Side-chain recognition between an antibody Fv and a Tox-MPTase4 domain

The target is a bacterial Tox-MPTase4 domain-containing protein, possibly shown as a single domain: MAAKGTTDFIEGRLGGVLYDTTKLGRLEGYLGRRGVTLQVGDEFLPLGKAGGFDAVNGRLALKSNPTEYEVWHELNHYIQYRKLGPEAYSAQGRIAKEQYVFDALENSPKRWGALTPEQRTHAVDYIYAVGGIR

The starting antibody Fv has the sequence: VH: EVQLVQSGAEVKKPGSSVKVSCKASGYSLNDDATNWVRQAPGQGLEWMGEILPEFDDTFYAQKFQGRVTITADKSTSTAYMELSSLRSEDTAVYYCARIENSDDRYGPFTYWGQGTTVTVSS VL: DIQMTQSPSSLSASVGDRVTITCRISENVMEYVAWYQQKPGKAPKLLIYAVDNLEDGVPSRFSGSGSGTDFTLTISSLQPEDFATYYCQHLYGLTYTFGQGTKLEIK

Predicted complex (target, then binder):
């Protein structure tokens, strides 16, 4: 198992609060009951990705030791998927999917306020880079 | 012991709204969904939606989208379901239900409130 | 859209009979199937979870079985208190659906 990326992931760019391990176990149960396999580990993701939601195969992947920001990002992809259903979700382009996630995060004073300045900057930069708006 | 206690019966006119409460007591149910189910007289069970306490997010069955609002207050362990633009066919018993906090149970509705009868008539 | 068909919709049986109620589901829902009993004027009561696991306090005459798309609730020796309506439910994926119910009358 190649474990490179855990240090890169945690150290440099985001600096936020790690998702609680007990909560991660409950998240696994929550997703599993809803047909989504939670995969936590660097081996489940391409190098350079912090997470992903695969609606077609019912998988939500996170790197080892994920931050709350990273968990909330991927979970909001799942929440949109659940609200729209498989066909409407798949009919969206990437911009619409990422826009939902950004809006859900920014419109939560509790969650937005809990991010580090670096994480908030990342969220804004990311949505613009994908082609969305603030 | 886990108990779900719902607010009392209501009689409503068409076009109005109803808000039913569901208070949990006993063992904590902090990390999983509260569900709402209704049953019209002589009919089967109909799932309406759920609220996810950790995320304060909701999901509604399509039939009720636009008319139902489900909320929760974690400080009082109380969930609420509000149904607007009531019609006579909304006459039903409304139940809250919660999943037991155990991964190996596959999410059955273990705990049910006693039900709240809502009658919609003029 | 997961479709659930519960059969029969009603049945009459005598005390001591073996009763079988079936639930056919249009997609594989894994092991996320539950069965409930509901008596008039009462909330549903969980009987069986995860296809074949008996909920605590439920008499051993109740059992569940099935796989894939076909699931069964069996009462091995019917008792007078088993007069009720029975529902299957899937709990997998995006929505949760109940079967339409089976009304069991004791003759």
């Amino acid at each position: 198992m190649a474990a490179k990326g855990t240090t890169d992931f945690i150290e440099g760019r985001l600096g936020g609060v790690l998702y609680d391990t007990t909560k991660l176990g409950r998240l696994e149960g929550y997703l599993g009951r809803r047909g989504v396999t939670l995969q936590v580990g660097d081996e489940f993701l391409p190098l350079g990705k912090a997470g992903g939601f695969d609606a077609v195969n019912g998988r939500l992947a996170l790197k080892s030791n994920p931050t709350e920001y990273e968990v909330w990002h991927e979970l909001n992809h799942y929440i949109q998927y659940r609200k729209l259903g498989p066909e409407a979700y798949s009919a969206q382009g990437r911009i619409a999917k990422e826009q939902y996630v950004f809006d859900a995060l920014e419109n939560s004073p509790k969650r937005w306020g809990a991010l580090t300045p670096e994480q908030r900057t990342h969220a804004v930069d990311y949505i613009y880079a994908v082609g969305g708006i603030r | 012991e886990v108990q779900l206690v719902q607010s009392g019966a209501e009689v409503k006119k068409p076009g109005s709204s109803v808000k039913v409460s569901c208070k949990a007591s006993g063992y904590s149910l902090n990390d999983d969904a509260t569900n709402w189910v209704r049953q019209a007289p002589g009919q089967g069970l109909e799932w309406m939606g759920e609220i996810l306490p950790e995320f304060d997010d909701t999901f509604y069955a399509q039939k009720f989208q636009g008319r139902v609002t489900i909320t929760a207050d974690k400080s009082t362990s109380t969930a609420y379901m509000e149904l607007s633009s009531l019609r006579s066919e909304d006459t039903a018993v409304y139940y809250c239900a919660r999943i037991e906090n155990s991964d190996d149970r596959y999410g059955p509705f273990t705990y049910w409130g006693q039900g709240t009868t809502v009658t919609v008539s003029s | 859209d997961i479709q659930m068909t519960q059969s029969p919709s009603s049945l009459s049986a005598s005390v001591g009979d073996r009763v079988t109620i079936t639930c056919r589901i249009s997609e594989n829902v894994m092991e996320y199937v539950a069965w409930y009993q509901q008596k008039p004027g009462k909330a549903p009561k969980l009987l069986i979870y995860a296809v074949d696991n008996l909920e605590d306090g439920v008499p051993s005459r109740f059992s569940g079985s099935g796989s894939g798309t076909d699931f069964t609730l069996t009462i091995s020796s019917l008792q007078p208190e088993d007069f009720a309506t029975y529902y299957c439910q899937h709990l997998y994926g995006l929505t949760y659906t109940f079967g339409q119910g089976t009304k069991l009358e004791i003759k």

Residues are numbered sequentially along each chain. HC and LC mark the antibody's heavy and light chains, and unprefixed residues belong to the target. All structures and binding effects are predictions and may be mistaken.

The site is mostly helical and combines the basic residues R26, R33, R34, R82 and R111 with a more hydrophobic surface around Y30, L75 and I79. Initially, HC D31 forms a salt bridge with R26, HC D32 with R33, and HC E50 with R34 and R82. HC L52 rests on Y30, while the light chain meets G32 through G35 and the region around R82. Each candidate is compared with the parent sequence, the best design up to that point.

The first candidate combines HC E50->K, HC F55->E and LC L94->F, and predicted affinity decreases. No reliable pose emerges, so any explanation is an inference. Lysine puts positive charge where HC E50 paired with arginines, and glutamate replaces a ring lying against L75 and R111. The larger phenylalanine may also fit poorly among Y81, R82 and P86.

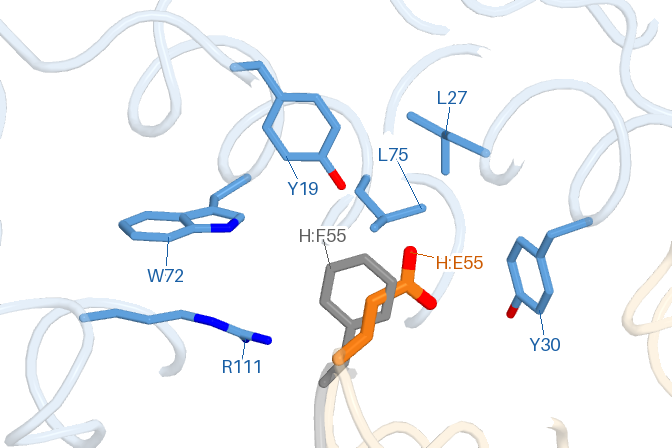
HC F55->E, overlaid on the parent's pose near Y19, L75 and R111, with the old side chain gray, the new one orange and target residues blue. Each close-up shows one of several predicted models, with close polar atoms joined by dashes; the discussion ignores those that don't recur across predictions.

HC F55->Y with HC D57->V gives a large predicted gain. The tyrosine keeps the contact with L75, reaches L27 and hydrogen-bonds to Y19. Valine touches I79 as aspartate did, but plausibly suits it better because no charge is pressed against a hydrocarbon side chain. HC E50 also gains a hydrogen bond to Y30. The substitutions share the credit, and both enter the parent sequence.

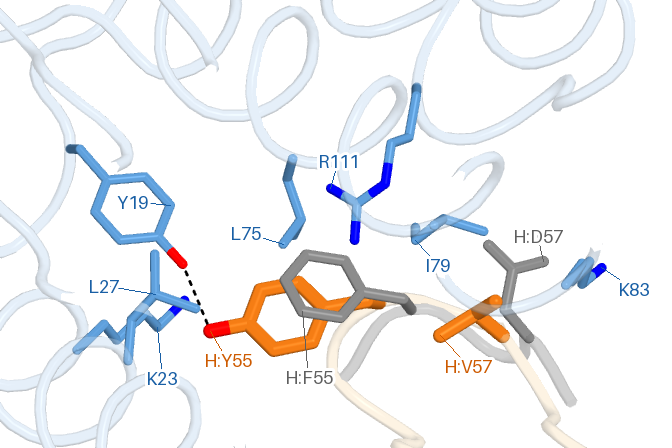
HC F55->Y and HC D57->V beside Y19, L27, L75 and I79.

With HC Y55->Q, HC V57->Y and LC Y92->L, the predicted effect is strongly negative. The pose is uncertain. Glutamine lacks the ring that covered L27 and L75, tyrosine may be too bulky beside I79, and leucine changes the surface offered to R34 and G35.

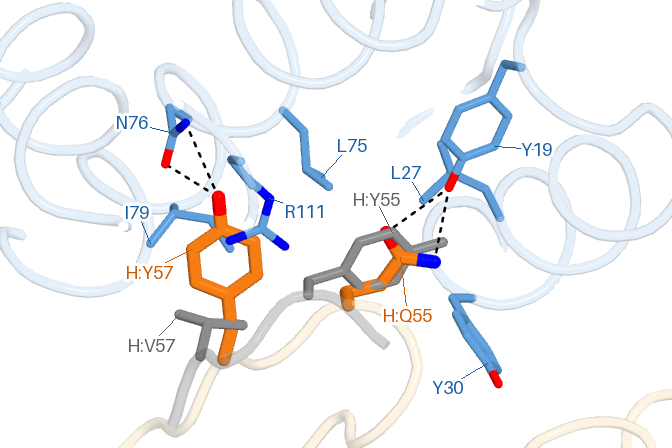
HC Y55->Q and HC V57->Y with Y19, L27, L75 and I79.

Predicted affinity falls sharply for HC D32->W, HC E54->Q and HC V57->I, again without a dependable pose. The candidate removes the carboxylates that paired with R33 and K23, which may matter on such a basic surface. The conservative change beside I79 cannot be judged separately.

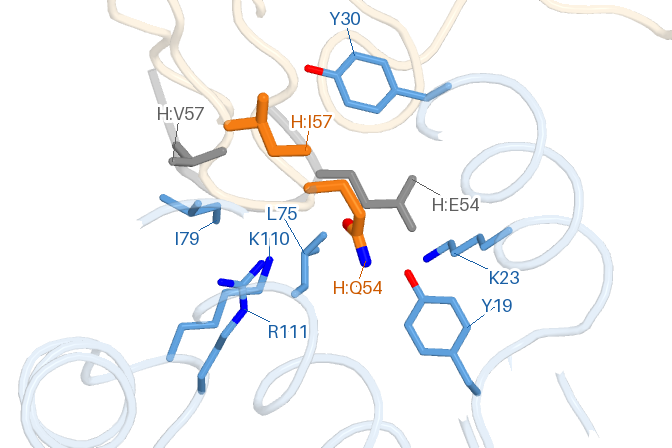
HC E54->Q and HC V57->I near K23, I79 and R111.

HC Y106->I and HC G107->S leave predicted affinity essentially unchanged. The tyrosine's packing against R33 gives way to glancing contact with G32 and R33, and serine, like glycine, only brushes R33. The ring therefore seems dispensable here. The parent sequence is retained.

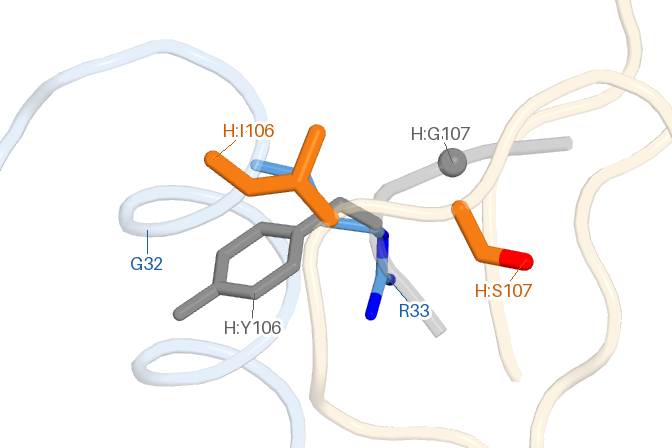
HC Y106->I and HC G107->S beside G32 and R33.

Combining HC Y55->F, HC V57->D and HC S102->P brings a large predicted loss. No pose can be trusted, but the first two substitutions restore the starting residues, removing the hydroxyl that bonded to Y19 and returning charge to the I79 contact. Proline may additionally constrain its loop near R33.

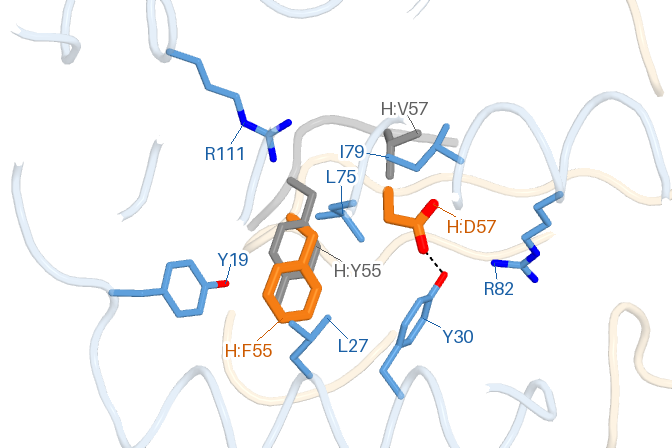
HC Y55->F and HC V57->D among Y19, L27, L75 and I79.

For HC F59->L with HC Y106->L, predicted affinity decreases. HC F59 spanned I79, R82 and K83, whereas leucine lies against R34 and R82, and HC L106 only grazes R33. The pose shifts, adding hydrogen bonds to R33 but costing HC E50 its links to Y30 and R82. Since the earlier candidate with HC I106 was tolerated, HC position 59 is the likelier cause.

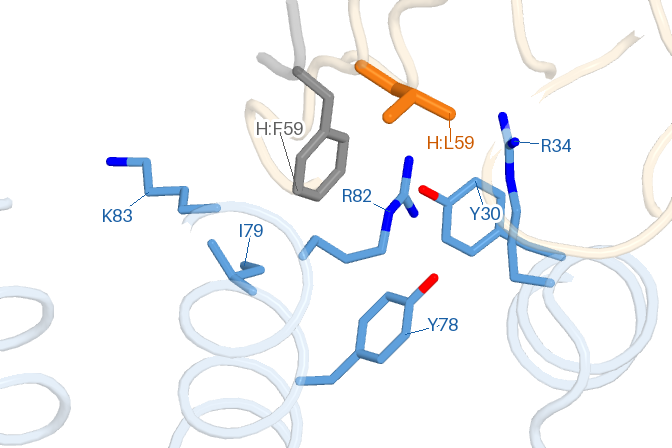
HC F59->L with R34, I79, R82 and K83.

HC E54->W, HC G107->E and LC G93->E together have a strongly negative predicted effect. Tryptophan settles on Y30, giving up the salt bridge to K23 and a backbone hydrogen bond to R111. HC E107 forms no salt bridge with nearby R33. LC E93 hydrogen-bonds to Y81, but LC Y92 leaves G35. The lost charge pair is one possible cause.

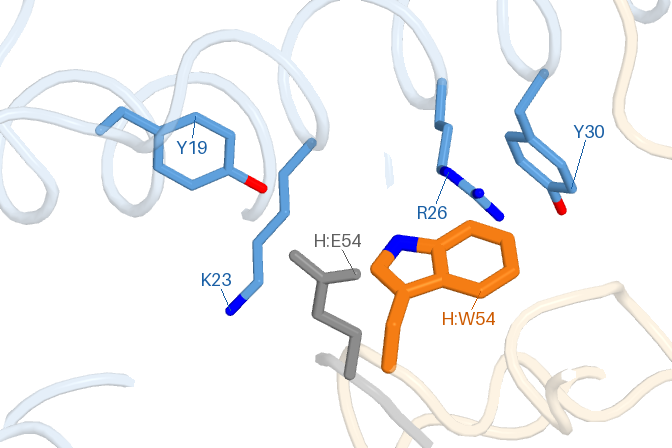
HC E54->W near Y19, K23, R26 and Y30.

A candidate carrying HC N101->L, LC L91->S and LC Y96->V shows a predicted gain. Leucine keeps asparagine's contact with R26 and extends to Y30, whose ring suits a nonpolar partner. LC S91 makes a backbone hydrogen bond to R34, while valine forfeits the tyrosine's bond to that arginine. HC Y55 adds bonds to the backbone of K23 and L27. All three substitutions are carried forward.

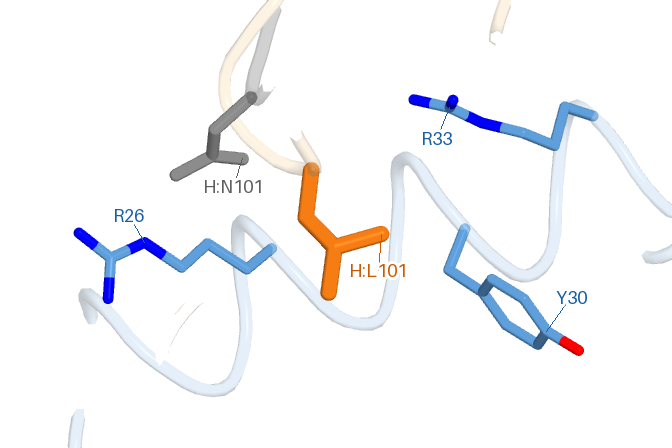
HC N101->L beside R26, Y30 and R33.

HC L52->G and LC Y32->F cause a steep decrease in predicted affinity. Phenylalanine still lies against R33, but glycine has no side chain to cover Y30. The heavy-chain loop adjusts: HC P53 meets Y30, HC E54 stops packing on K23, and HC Y55 loses its bonds to the target backbone. This points toward the missing leucine, although the lost hydroxyl may contribute.

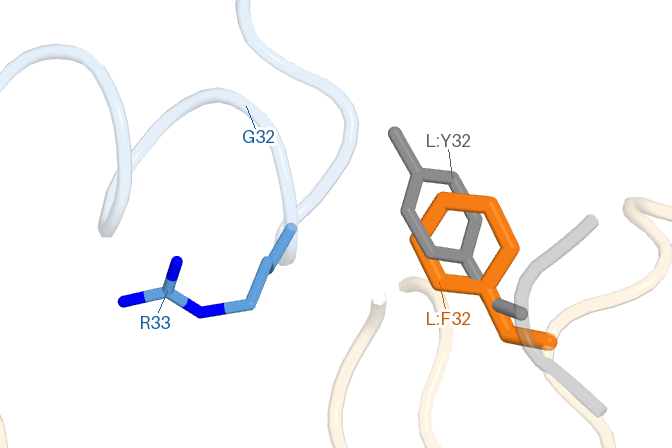
LC Y32->F with G32 and R33.

The predicted effect of HC F59->Y with HC S102->Q is negative. The phenylalanine touched Y30, Y78, I79 and R82, of which tyrosine keeps only R82. Glutamine gains a hydrogen bond and packing with R26, apparently too little to compensate. Together with the leucine result, this suggests a close fit for phenylalanine at HC position 59.

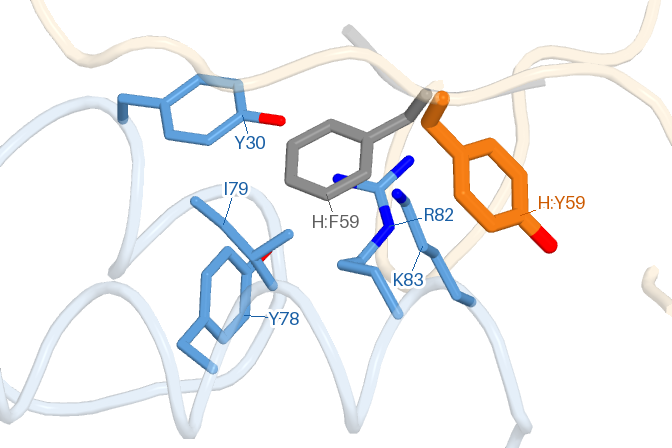
HC F59->Y among Y30, Y78, I79 and R82.

Predicted affinity increases with HC Y106->K, LC L94->T and LC V96->Y. Threonine gives up P86 but keeps the contacts with Y81 and R82 and adds a backbone hydrogen bond to R34. The restored tyrosine packs against R34, while lysine remains marginal at R33. Better enclosure of R34 may offset the loss of its salt bridge with HC E50 and of HC Y55's bonds to the target backbone. This candidate becomes the parent sequence.

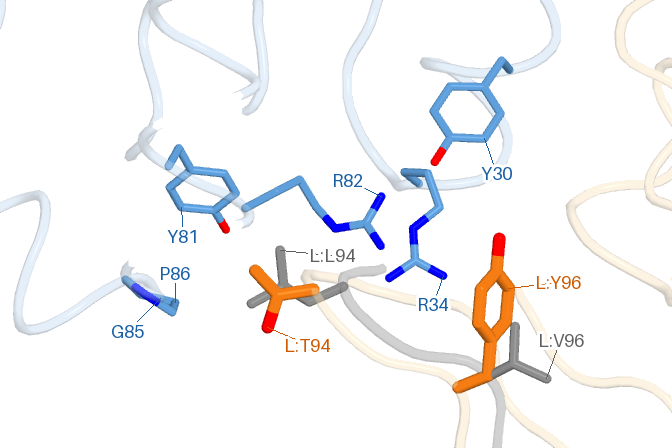
LC L94->T and LC V96->Y around R34, Y81, R82 and P86.

HC G107->V and LC Y92->F yield a predicted gain and are both kept. HC V107 hydrogen-bonds to R33 through its backbone, where glycine hardly made contact, perhaps because a branched residue steadies the loop. Phenylalanine covers G35 as tyrosine did, suggesting that the hydroxyl is unnecessary.

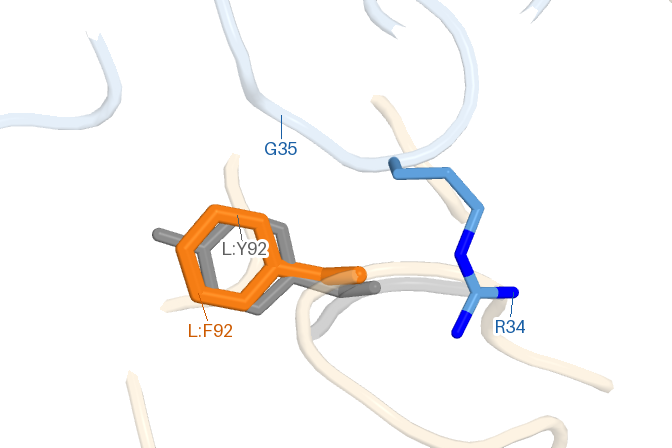
LC Y92->F beside R34 and G35.

HC N30->D with HC D32->E produces a predicted loss. By this stage neither position touches the target consistently, before or after substitution, so the contacts do not explain the result.

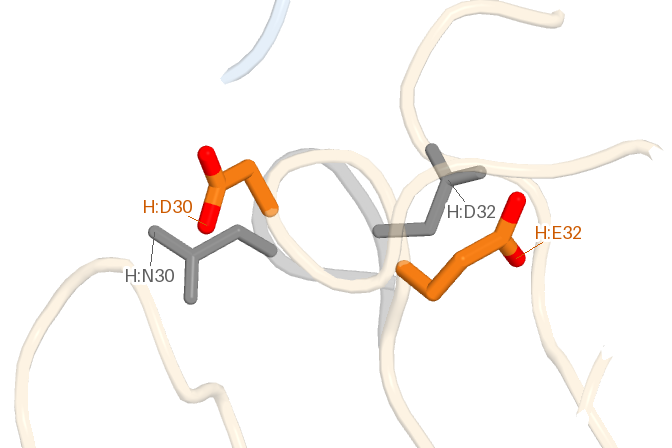
HC N30->D and HC D32->E, with no target residue close enough to be drawn.

The best design is thus the candidate that introduced HC V107 and LC F92. It also carries HC Y55, V57, L101 and K106, and LC S91 and T94. Its interface is modelled with confidence, and its predicted affinity is far above that of the starting Fv.

Its sequence is: VH: EVQLVQSGAEVKKPGSSVKVSCKASGYSLNDDATNWVRQAPGQGLEWMGEILPEYDVTFYAQKFQGRVTITADKSTSTAYMELSSLRSEDTAVYYCARIELSDDRKVPFTYWGQGTTVTVSS VL: DIQMTQSPSSLSASVGDRVTITCRISENVMEYVAWYQQKPGKAPKLLIYAVDNLEDGVPSRFSGSGSGTDFTLTISSLQPEDFATYYCQHSFGTTYTFGQGTKLEIK

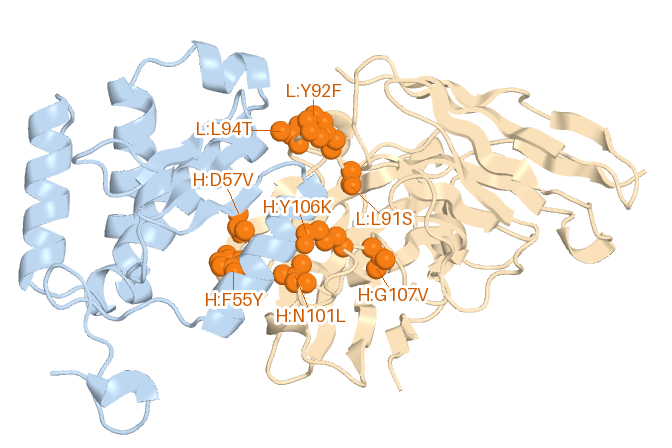
The final complex, with the target pale blue, the antibody pale orange and side chains that differ from the start as orange spheres.

The predictions favor a binder that covers this target's hydrophobic surface and pairs with the surrounding charges, although the substitutions were only assessed in groups. HC position 55 suits tyrosine, which packs against W72 and L75 and bonds to Y19. I79 is best met by a small nonpolar residue at HC 57 and phenylalanine at HC 59, and Y30 by leucines at HC 52 and 101. Carboxylates at HC 31, 50 and 54 pair with R26, R82 and K23.

R33 and R34 are held largely by backbone hydrogen bonds from the third hypervariable loop of each chain, flanked by LC Y32 and LC Y96. Small polar residues fit at LC 91 and 94, and an aromatic ring at LC 92 covers G35. The predictions argue against removing or reversing the paired acidic charges, placing charge or excess bulk at HC 57, replacing the ring at HC 55 with a polar chain, altering HC F59, or stripping the side chain from HC L52.